# Substitutions at the interface between a nanobody and ferrous iron transport protein A

## The starting complex

The target is ferrous iron transport protein A from Myxococcia, and the binder is a 117-residue nanobody, numbered sequentially rather than by an antibody scheme. All structures here are computed, and every effect on binding is a prediction drawn from them, not a measurement.

Target sequence: MTVRLVDCRKGDRVRIVRLDAGHGASLQLIHLGLDVGHTVEVLQRSPLHGPVLVSHDGTEVAIGHGLAEKILVEKE

Starting design: QVQLQESGGGLVQAGGSLRLSCKASGILSRFDYLTWYRQAPGKERELVALIDSRDRTDTVDSVKGRFTISRDNVQNTVYLEMNNLKPEDTAVYYCNAQRFDSARSYWGQGTQVTVSS

Predicted starting complex, target first:
């Protein structure tokens, strides 16, 4: 089942299946190692539509909420 | 490129107060969210307090009523006022600046806060 990254809960391990973001934002994600096929753990959602904090290979990455709405994932 | 530099950490007795500062090398008002995180040894980094572009704030329950985030857009500085400190507040504190539509965020190098009992 495909869901948006912003709709995941703390502790979810998810695999990126699609990036609906623009070219520049997709390149930002790819540069951080967050491309289609990669798995991340959701560490925290922030209040006030703040950033989503994820872990990728032990590295914490904060992703803006608006961009996280455009990252489609599947729970593993 | 924006650089963030935290200061104001140190050793304090339980019940004491500290004020952390995070100075930006650029314009803070261009960011949508300014956040303090902390990380204790052996633990995941966790959100402490957040302020948005409309100056709405929120804090994690464990520090509610004790910690206050604020900012000064003229000085390009974010503050964390910490009162009634407890040993469990011991951590490295990081400030972060983030835009709503970006994966690019800026982190400071952190400042150590140690609360002795």
């Amino acid at each position: 089942m495909t869901v948006r990254l912003v709709d995941c809960r703390k502790g979810d391990r998810v695999r990126i299946v699609r990036l609906d973001a623009g070219h520049g934002a997709s390149l930002q994600l790819i540069h951080l190692g967050l491309d289609v096929g990669h798995t991340v753990e959701v560490l925290q959602r922030s209040p006030l539509h703040g950033p989503v904090l994820v872990s990728h290979d032990g590295t914490e990455v904060a992703i803006g909420h608006g961009l996280a709405e455009k990252i489609l994932v599947e729970k593993e | 490129q924006v650089q963030l530099q935290e200061s104001g950490g140190g050793l304090v007795q339980a019940g004491g107060s500290l004020r952390l500062s995070c100075k930006a090398s650029g314009i803070l008002s261009r960011f949508d969210y300014l956040t303090w995180y902390r990380q204790a040894p052996g633990k995941e980094r966790e959100l402490v307090a957040l302020i948005d572009s409309r100056d709405r704030t929120d804090t994690v329950d464990s520090v509610k009523g004790r910690f206050t985030i604020s900012r000064d857009n003229v000085q390009n500085t974010v503050y964390l006022e910490m009162n009634n400190l407890k040993p469990e507040d011991t951590a490295v504190y990081y400030c972060n600046a983030q835009r709503f539509d970006s994966a690019r965020s800026y982190w400071g190098q952190g400042t150590q806060v140690t609360v002795s009992s």

The binder's Tyr33 in CDR1, with Leu50 and Asp58 in CDR2, meets the target's loop and adjoining strand from Pro47 to Pro51. CDR3 runs past the target's Ala62 and Gly64 to a helix beginning at His65, and reaches a second helix at Gln28 and Leu29. Framework residues Tyr37, Glu44 and Leu47 lie against target strands around Leu43, Gln44 and Leu53. Each mutant is built on the incumbent, the best design so far, and compared with it.

## CDR2 and the tip of CDR3

The first mutant changes arginine 56 to glycine and serine 102 to arginine. Arg56 only grazes the target's Leu48, while Ser102 hydrogen-bonds to the target's Gln28 and pairs its backbone with Gly64. When these substitutions are introduced, predicted binding declines sharply, and no reliable complex emerges. A long arginine may not fit where serine sits, although glycine could also loosen CDR2.

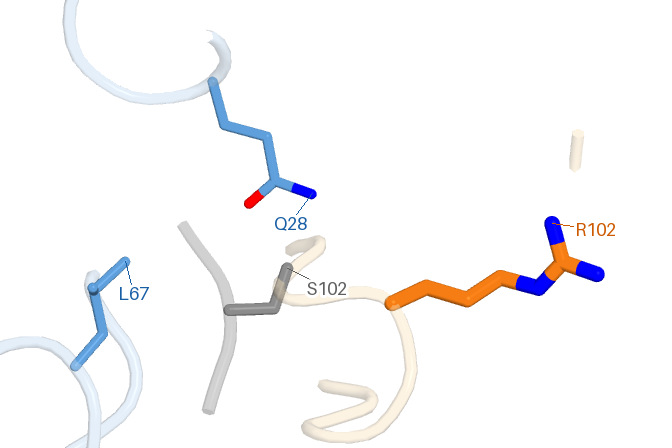
Serine 102 to arginine, overlaid on the incumbent's pose near Gln28 and Leu67, with the old side chain gray, the new one orange and target residues blue. Throughout, dashed lines are the polar contacts of just the one model drawn; some don't hold up in repeat predictions, and the text doesn't count them.

Aspartate 52 to glutamate is paired with aspartate 58 to threonine. Asp52 brushes the target's Leu48, and Asp58 rests on its Pro47. The pair greatly weakens the predicted interaction, leaving the binder's placement uncertain. Such sparse contacts do not explain the loss.

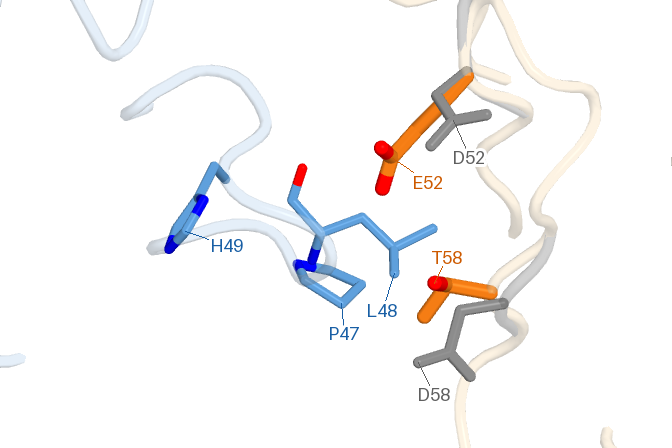
Aspartate 58 to threonine and aspartate 52 to glutamate, overlaid on the incumbent's pose beside target Pro47, Leu48 and His49.

## CDR1 and the approach to the His65 helix

Tyrosine 33 to asparagine comes with phenylalanine 100 to valine. Tyr33 lies along the target's Leu48 to Pro51 and hydrogen-bonds to the backbone of Leu48 and His49. Phe100 leans on the target's His65 and Gly66, with main-chain bonds to both and to Leu67. In the presence of these substitutions, modeled binding appears diminished. Asn33 reaches only Pro51, and Val100 keeps only the bonds to Gly66 and Leu67, though the binder's Asp58 picks up the target's Leu48. Either shortened side chain could be responsible.

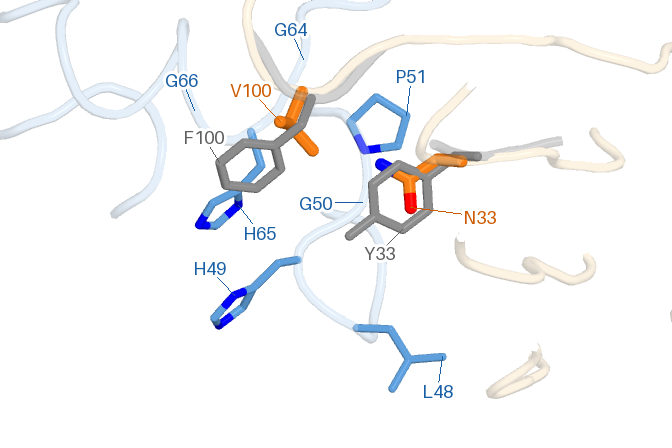
Phenylalanine 100 to valine and tyrosine 33 to asparagine, with target Leu48 to Pro51 and Gly64 to Gly66.

Another mutant combines aspartate 52 to methionine, at the fringe of the target's Leu48, with phenylalanine 100 to leucine, against its His65 and Gly66. Introduce both and the result is a steep decline in predicted binding. Without a dependable pose, neither hydrophobic replacement can be singled out.

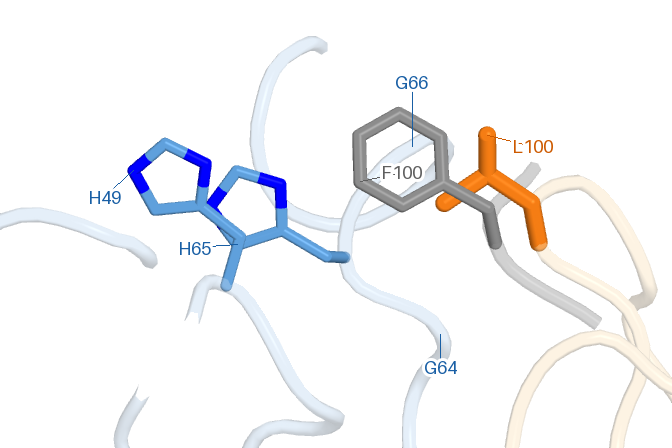
Phenylalanine 100 to leucine near target His49, Gly64, His65 and Gly66.

Aspartate 101 to alanine alters a residue in only marginal contact with the target's Gly66 and Leu67. When it enters the incumbent, computed binding falls steeply, and the pose becomes unreliable. The contacts offer no explanation, but the carboxylate may help shape CDR3 or complement nearby positive charge.

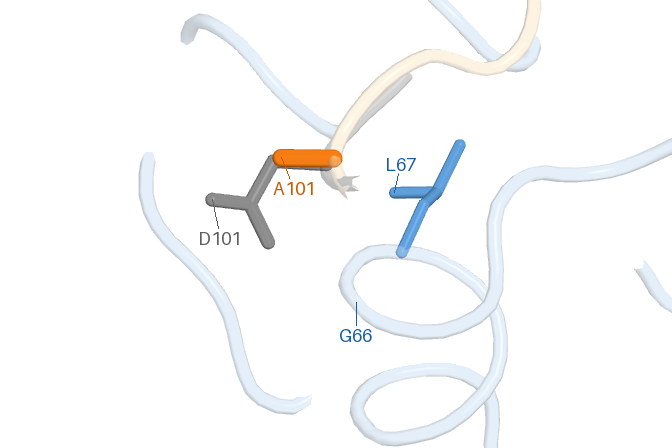
Aspartate 101 to alanine beside target Gly66 and Leu67.

Aspartate 58 to lysine reverses a charge next to the target's Pro47, while phenylalanine 100 to glutamate removes the ring from its His65 and Gly66. Together they weaken the predicted interaction. Lys58 touches Pro47 and Leu48, and Glu100 retains the main-chain bonds, but its side chain makes no contact to replace the ring's. Elsewhere, the binder's Tyr33 stops packing on Leu48, and its Leu47 and Gln98 gain contacts. The cost may come from either site.

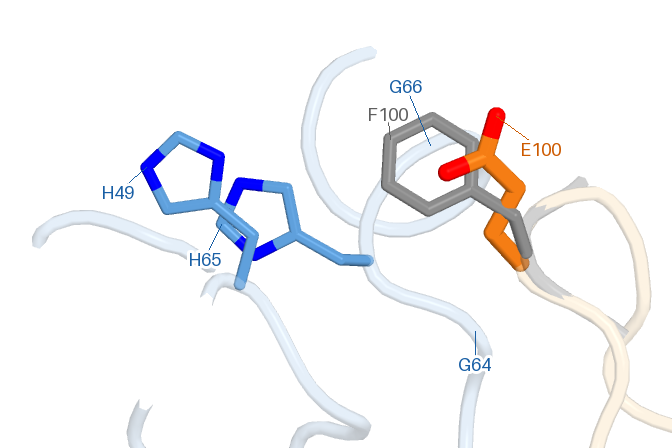
Phenylalanine 100 to glutamate near target His49, Gly64, His65 and Gly66.

Tyrosine 33 to leucine, made alone, replaces the ring that spans the target's Leu48 to Pro51. In its presence, predicted binding appears greatly diminished, and the binder finds no trustworthy position. Leucine lacks both the flat face and the hydroxyl, so hydrophobicity alone is probably insufficient against this loop.

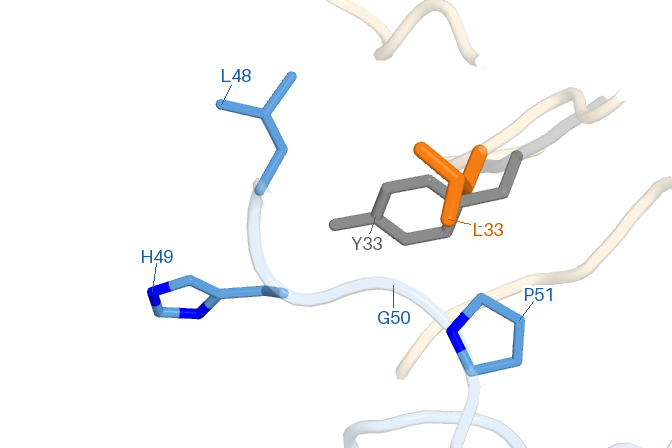
Tyrosine 33 to leucine against target Leu48, His49, Gly50 and Pro51.

## CDR3 along the Val61 to Ile63 strand

Glutamine 98 to leucine accompanies arginine 104 to asparagine. Gln98 sits against the target's Pro51, Ala62 and Gly64, whereas Arg104 hardly reaches its Gln28. Introduce the two and predicted binding improves, making this mutant the incumbent. Leu98 adds the target's Ile63 to its neighbors, and Asn104 pairs its backbone with Ala62. The binder's Ala103 and Ser105 settle on Ile63 and Val61, and its Asp101 forms a salt bridge with the target's Lys70. Tyr33 gives up its contacts with Leu48, and Ser102 its bond to Gln28. A closer fit of CDR3 along this nonpolar strand plausibly outweighs those losses, though the credit cannot be divided between the substitutions.

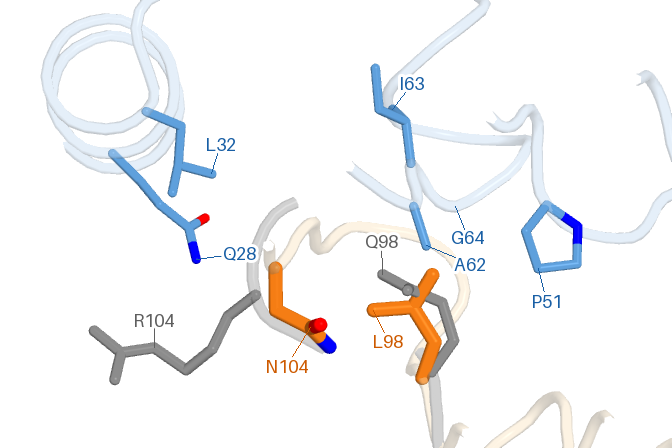
Glutamine 98 to leucine and arginine 104 to asparagine, with target Gln28, Leu32, Pro51 and Ala62 to Gly64.

Aspartate 58 to glutamate, beside the target's Pro47, is combined with phenylalanine 100 to valine, where the ring covers its His65 and Gly66. When they are added to the new incumbent, modeled binding drops markedly. Glu58 extends to Leu48, while Val100 keeps the main-chain bonds but loses the ring's packing, and the Lys70 salt bridge disappears. Valine may suit the helix end poorly, but the glutamate could contribute too.

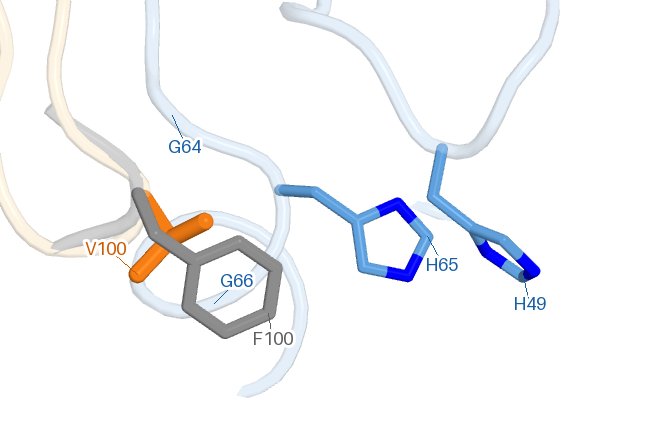
Phenylalanine 100 to valine near target His49, Gly64, His65 and Gly66.

Leucine 98 to alanine trims the side chain lying on the target's Pro51 and Ala62 to Gly64, and serine 105 to aspartate places a charge by its Val61. These changes severely weaken the predicted interaction, and no convincing complex remains. Lost nonpolar packing and a carboxylate against a hydrophobic residue are both plausible causes.

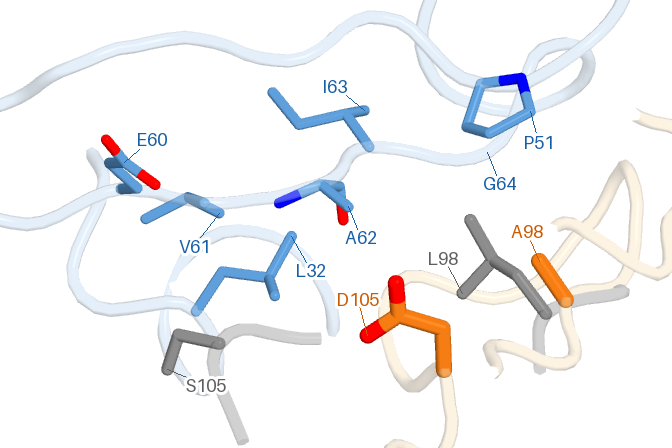
Leucine 98 to alanine and serine 105 to aspartate, with target Leu32, Pro51 and Glu60 to Gly64.

Alanine 103 to valine is tested with asparagine 104 to proline. Ala103 contacts the target's Ile63 and bonds through its backbone to Gln28, and Asn104 pairs with Ala62. With both present, predicted binding appears essentially unaffected, so the incumbent stays. Val103 packs against the target's helix at Gln28, His31 and Leu32, while Pro104 merely skims His31. The Ala62 and Gly64 pairings, the Val61 contact and the salt bridge vanish, but the binder's Tyr33 regains Leu48 and its Arg45 meets Glu60. CDR3 seems to trade the strand for the helix at little net cost.

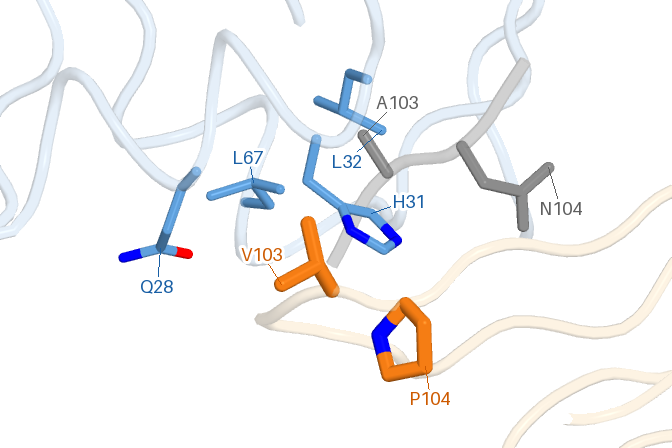
Alanine 103 to valine and asparagine 104 to proline, with the earlier binder overlaid on the new pose near target Gln28, His31, Leu32 and Leu67.

## The first turn of the His65 helix

Phenylalanine 100 to serine takes the ring off the target's His65 and Gly66. Introduce it and there is no appreciable shift in predicted binding, leaving the incumbent in place. Ser100 preserves the main-chain bonds to Gly66 and Leu67 and adds a side-chain bond to the Gly66 backbone. That polar contact may offset the lost packing and the Lys70 salt bridge, which also breaks.

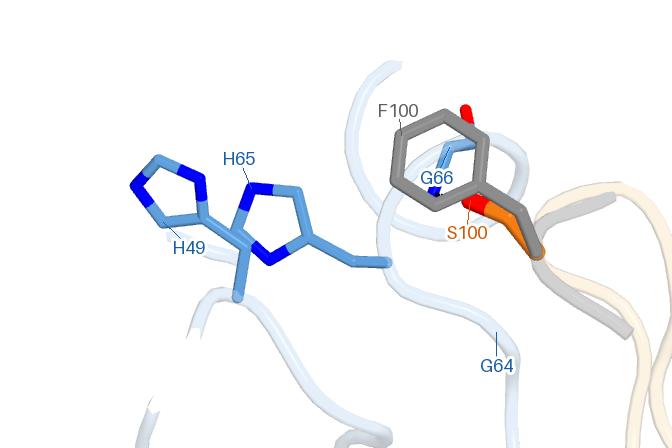
Phenylalanine 100 to serine near target His49, Gly64, His65 and Gly66.

Phenylalanine 100 to aspartate replaces the same ring with a short acid. When it is introduced, predicted binding improves, and the mutant becomes the incumbent. Asp100 keeps the main-chain bonds and also hydrogen-bonds to the backbone of the target's His65 and Gly66, although Asp101 again loses Lys70. The first turn of a helix exposes amide groups that a carboxylate can cap. This would fit the series: serine caps partly, valine and leucine cannot, and glutamate may be too long.

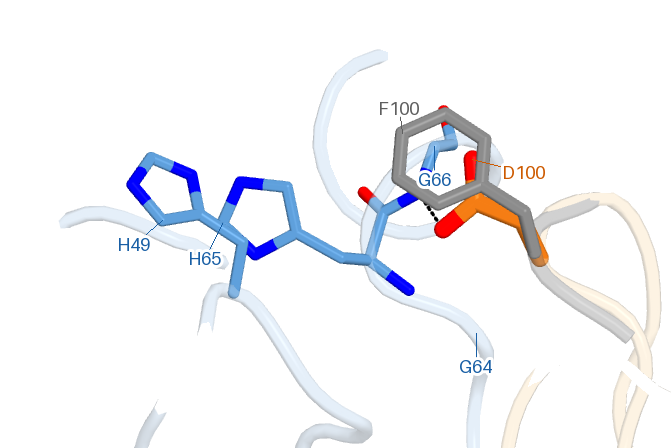
Phenylalanine 100 to aspartate near target His49, Gly64, His65 and Gly66.

## The Pro47 to Pro51 segment and the neighboring strand

Leucine 50 to isoleucine is paired with leucine 98 to valine. Leu50 touches the target's Leu48, and Leu98 spans its Pro51 and Ala62 to Gly64. The pair strengthens the predicted interaction and is carried forward. Ile50 covers both Pro47 and Leu48, whereas Val98 retains only Pro51, and the binder's Asp100 loses its bond to His65. Better packing on the loop may contribute, but the contacts do not fully explain the gain or assign it to one substitution.

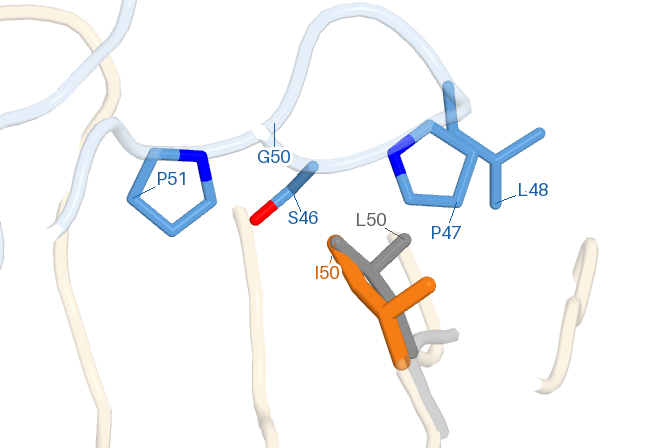
Leucine 50 to isoleucine, with target Ser46, Pro47, Leu48, Gly50 and Pro51.

Tyrosine 33 to leucine returns, now with arginine 99 to threonine. Tyr33 rests on the target's His49 to Pro51 and bonds to the His49 backbone, while Arg99 scarcely meets its Gly64. In their presence, modeled binding appears much diminished, with no credible pose. Leu33 had this effect alone in the starting design, so it is the likelier cause.

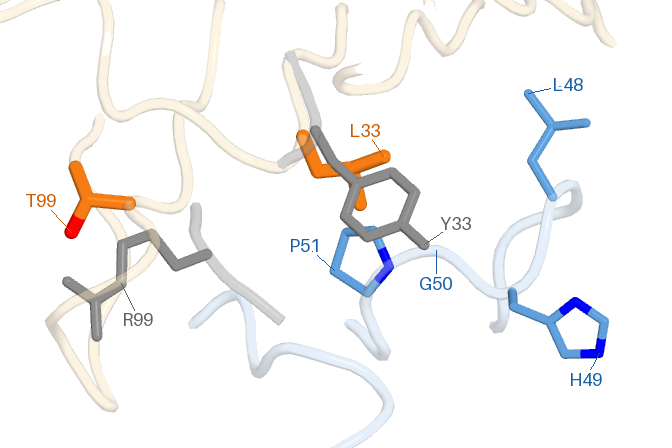
Tyrosine 33 to leucine and arginine 99 to threonine, overlaid on the incumbent's pose at target Leu48 to Pro51.

Isoleucine 50 to leucine reverts the residue covering the target's Pro47 and Leu48, and asparagine 104 to glutamate alters the one paired with its Ala62. Introduce both and predicted binding declines substantially. Leu50 holds only Pro47, and Glu104 leaves Ala62 for a faint contact with Gln28. The binder's Ser102 and Ala103 release Gly64 and Ile63, despite small gains elsewhere. Since earlier incumbents accommodate Leu50, displacement of CDR3 from the strand is probably the larger problem.

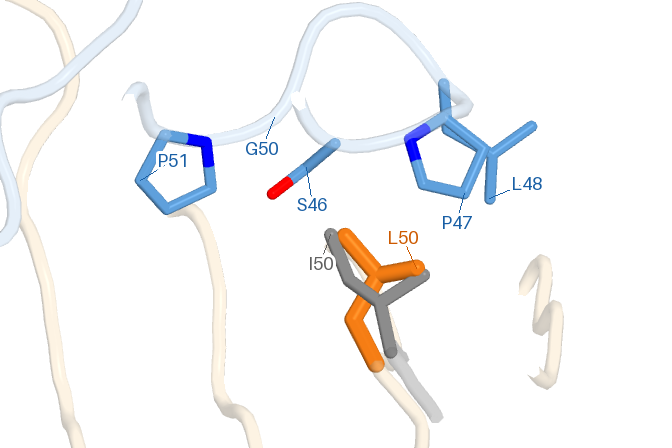
Isoleucine 50 to leucine, with target Ser46, Pro47, Leu48, Gly50 and Pro51.

Asparagine 104 to proline, on its own, changes the residue whose backbone bonds to the target's Ala62. When it is introduced, computed binding deteriorates sharply. Pro104 has only glancing contact with Leu32 and Ala62, and the binder's Ala103, Trp107 and Leu47 lose contacts with Ile63, Glu60 and Gln44, respectively, although Tyr33 regains Leu48. Proline has no amide hydrogen and restricts the backbone, which likely disrupts the pairing. Its earlier tolerance may reflect Val103 packing on the helix, though that background also differs elsewhere.

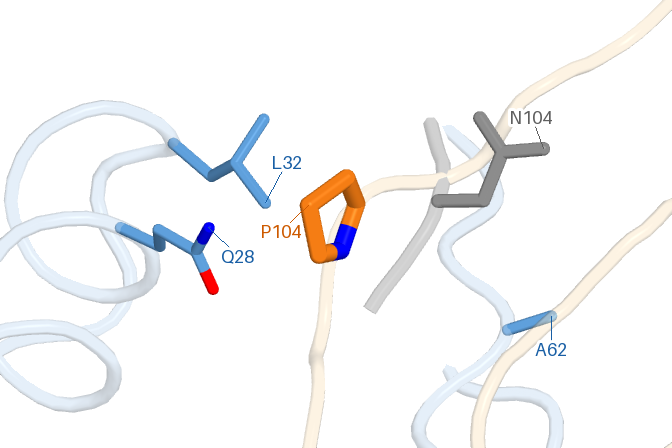
Asparagine 104 to proline near target Gln28, Leu32 and Ala62.

## The interface as a whole

The best design carries leucine 50 to isoleucine, glutamine 98 to valine, phenylalanine 100 to aspartate and arginine 104 to asparagine. It is predicted to bind far better than the starting design, with a confidently modeled interface.

Final design: QVQLQESGGGLVQAGGSLRLSCKASGILSRFDYLTWYRQAPGKERELVAIIDSRDRTDTVDSVKGRFTISRDNVQNTVYLEMNNLKPEDTAVYYCNAVRDDSANSYWGQGTQVTVSS

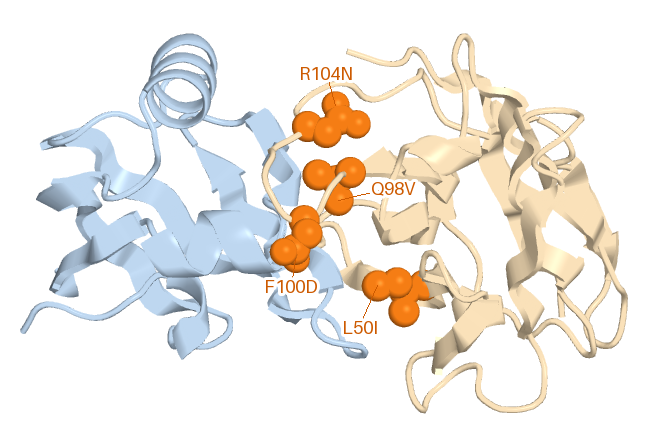
The final complex, with the target pale blue, the binder pale orange and side chains that differ from the start as orange spheres.

Against the target's Pro47 to Pro51 segment, the predictions favor tyrosine at binder position 33, offering a ring and a hydrogen bond, and a branched hydrophobic residue at 50. Position 98 suits valine or leucine against Pro51. At the start of the His65 helix, they favor a short hydrogen-bond acceptor at 100, with aspartate the best tested. Asp101 is worth retaining, although its salt bridge appears dispensable.

Along the target's Val61 to Gly64, the predictions favor small residues at binder positions 102, 103 and 105, with asparagine at 104, so that the backbones can pair. Framework residues Tyr37, Arg45, Leu47 and Trp107 complete the modeled interface, but are untested.

The clearest substitutions to avoid are leucine at 33, alanine at 101 and proline at 104 without a compensating change. Arginine at 102, alanine at 98, acidic residues at 104 or 105, valine, leucine or glutamate at 100, and replacements of Asp52, Arg56 or Asp58 are also disfavored, with less certainty because each appears only alongside another substitution.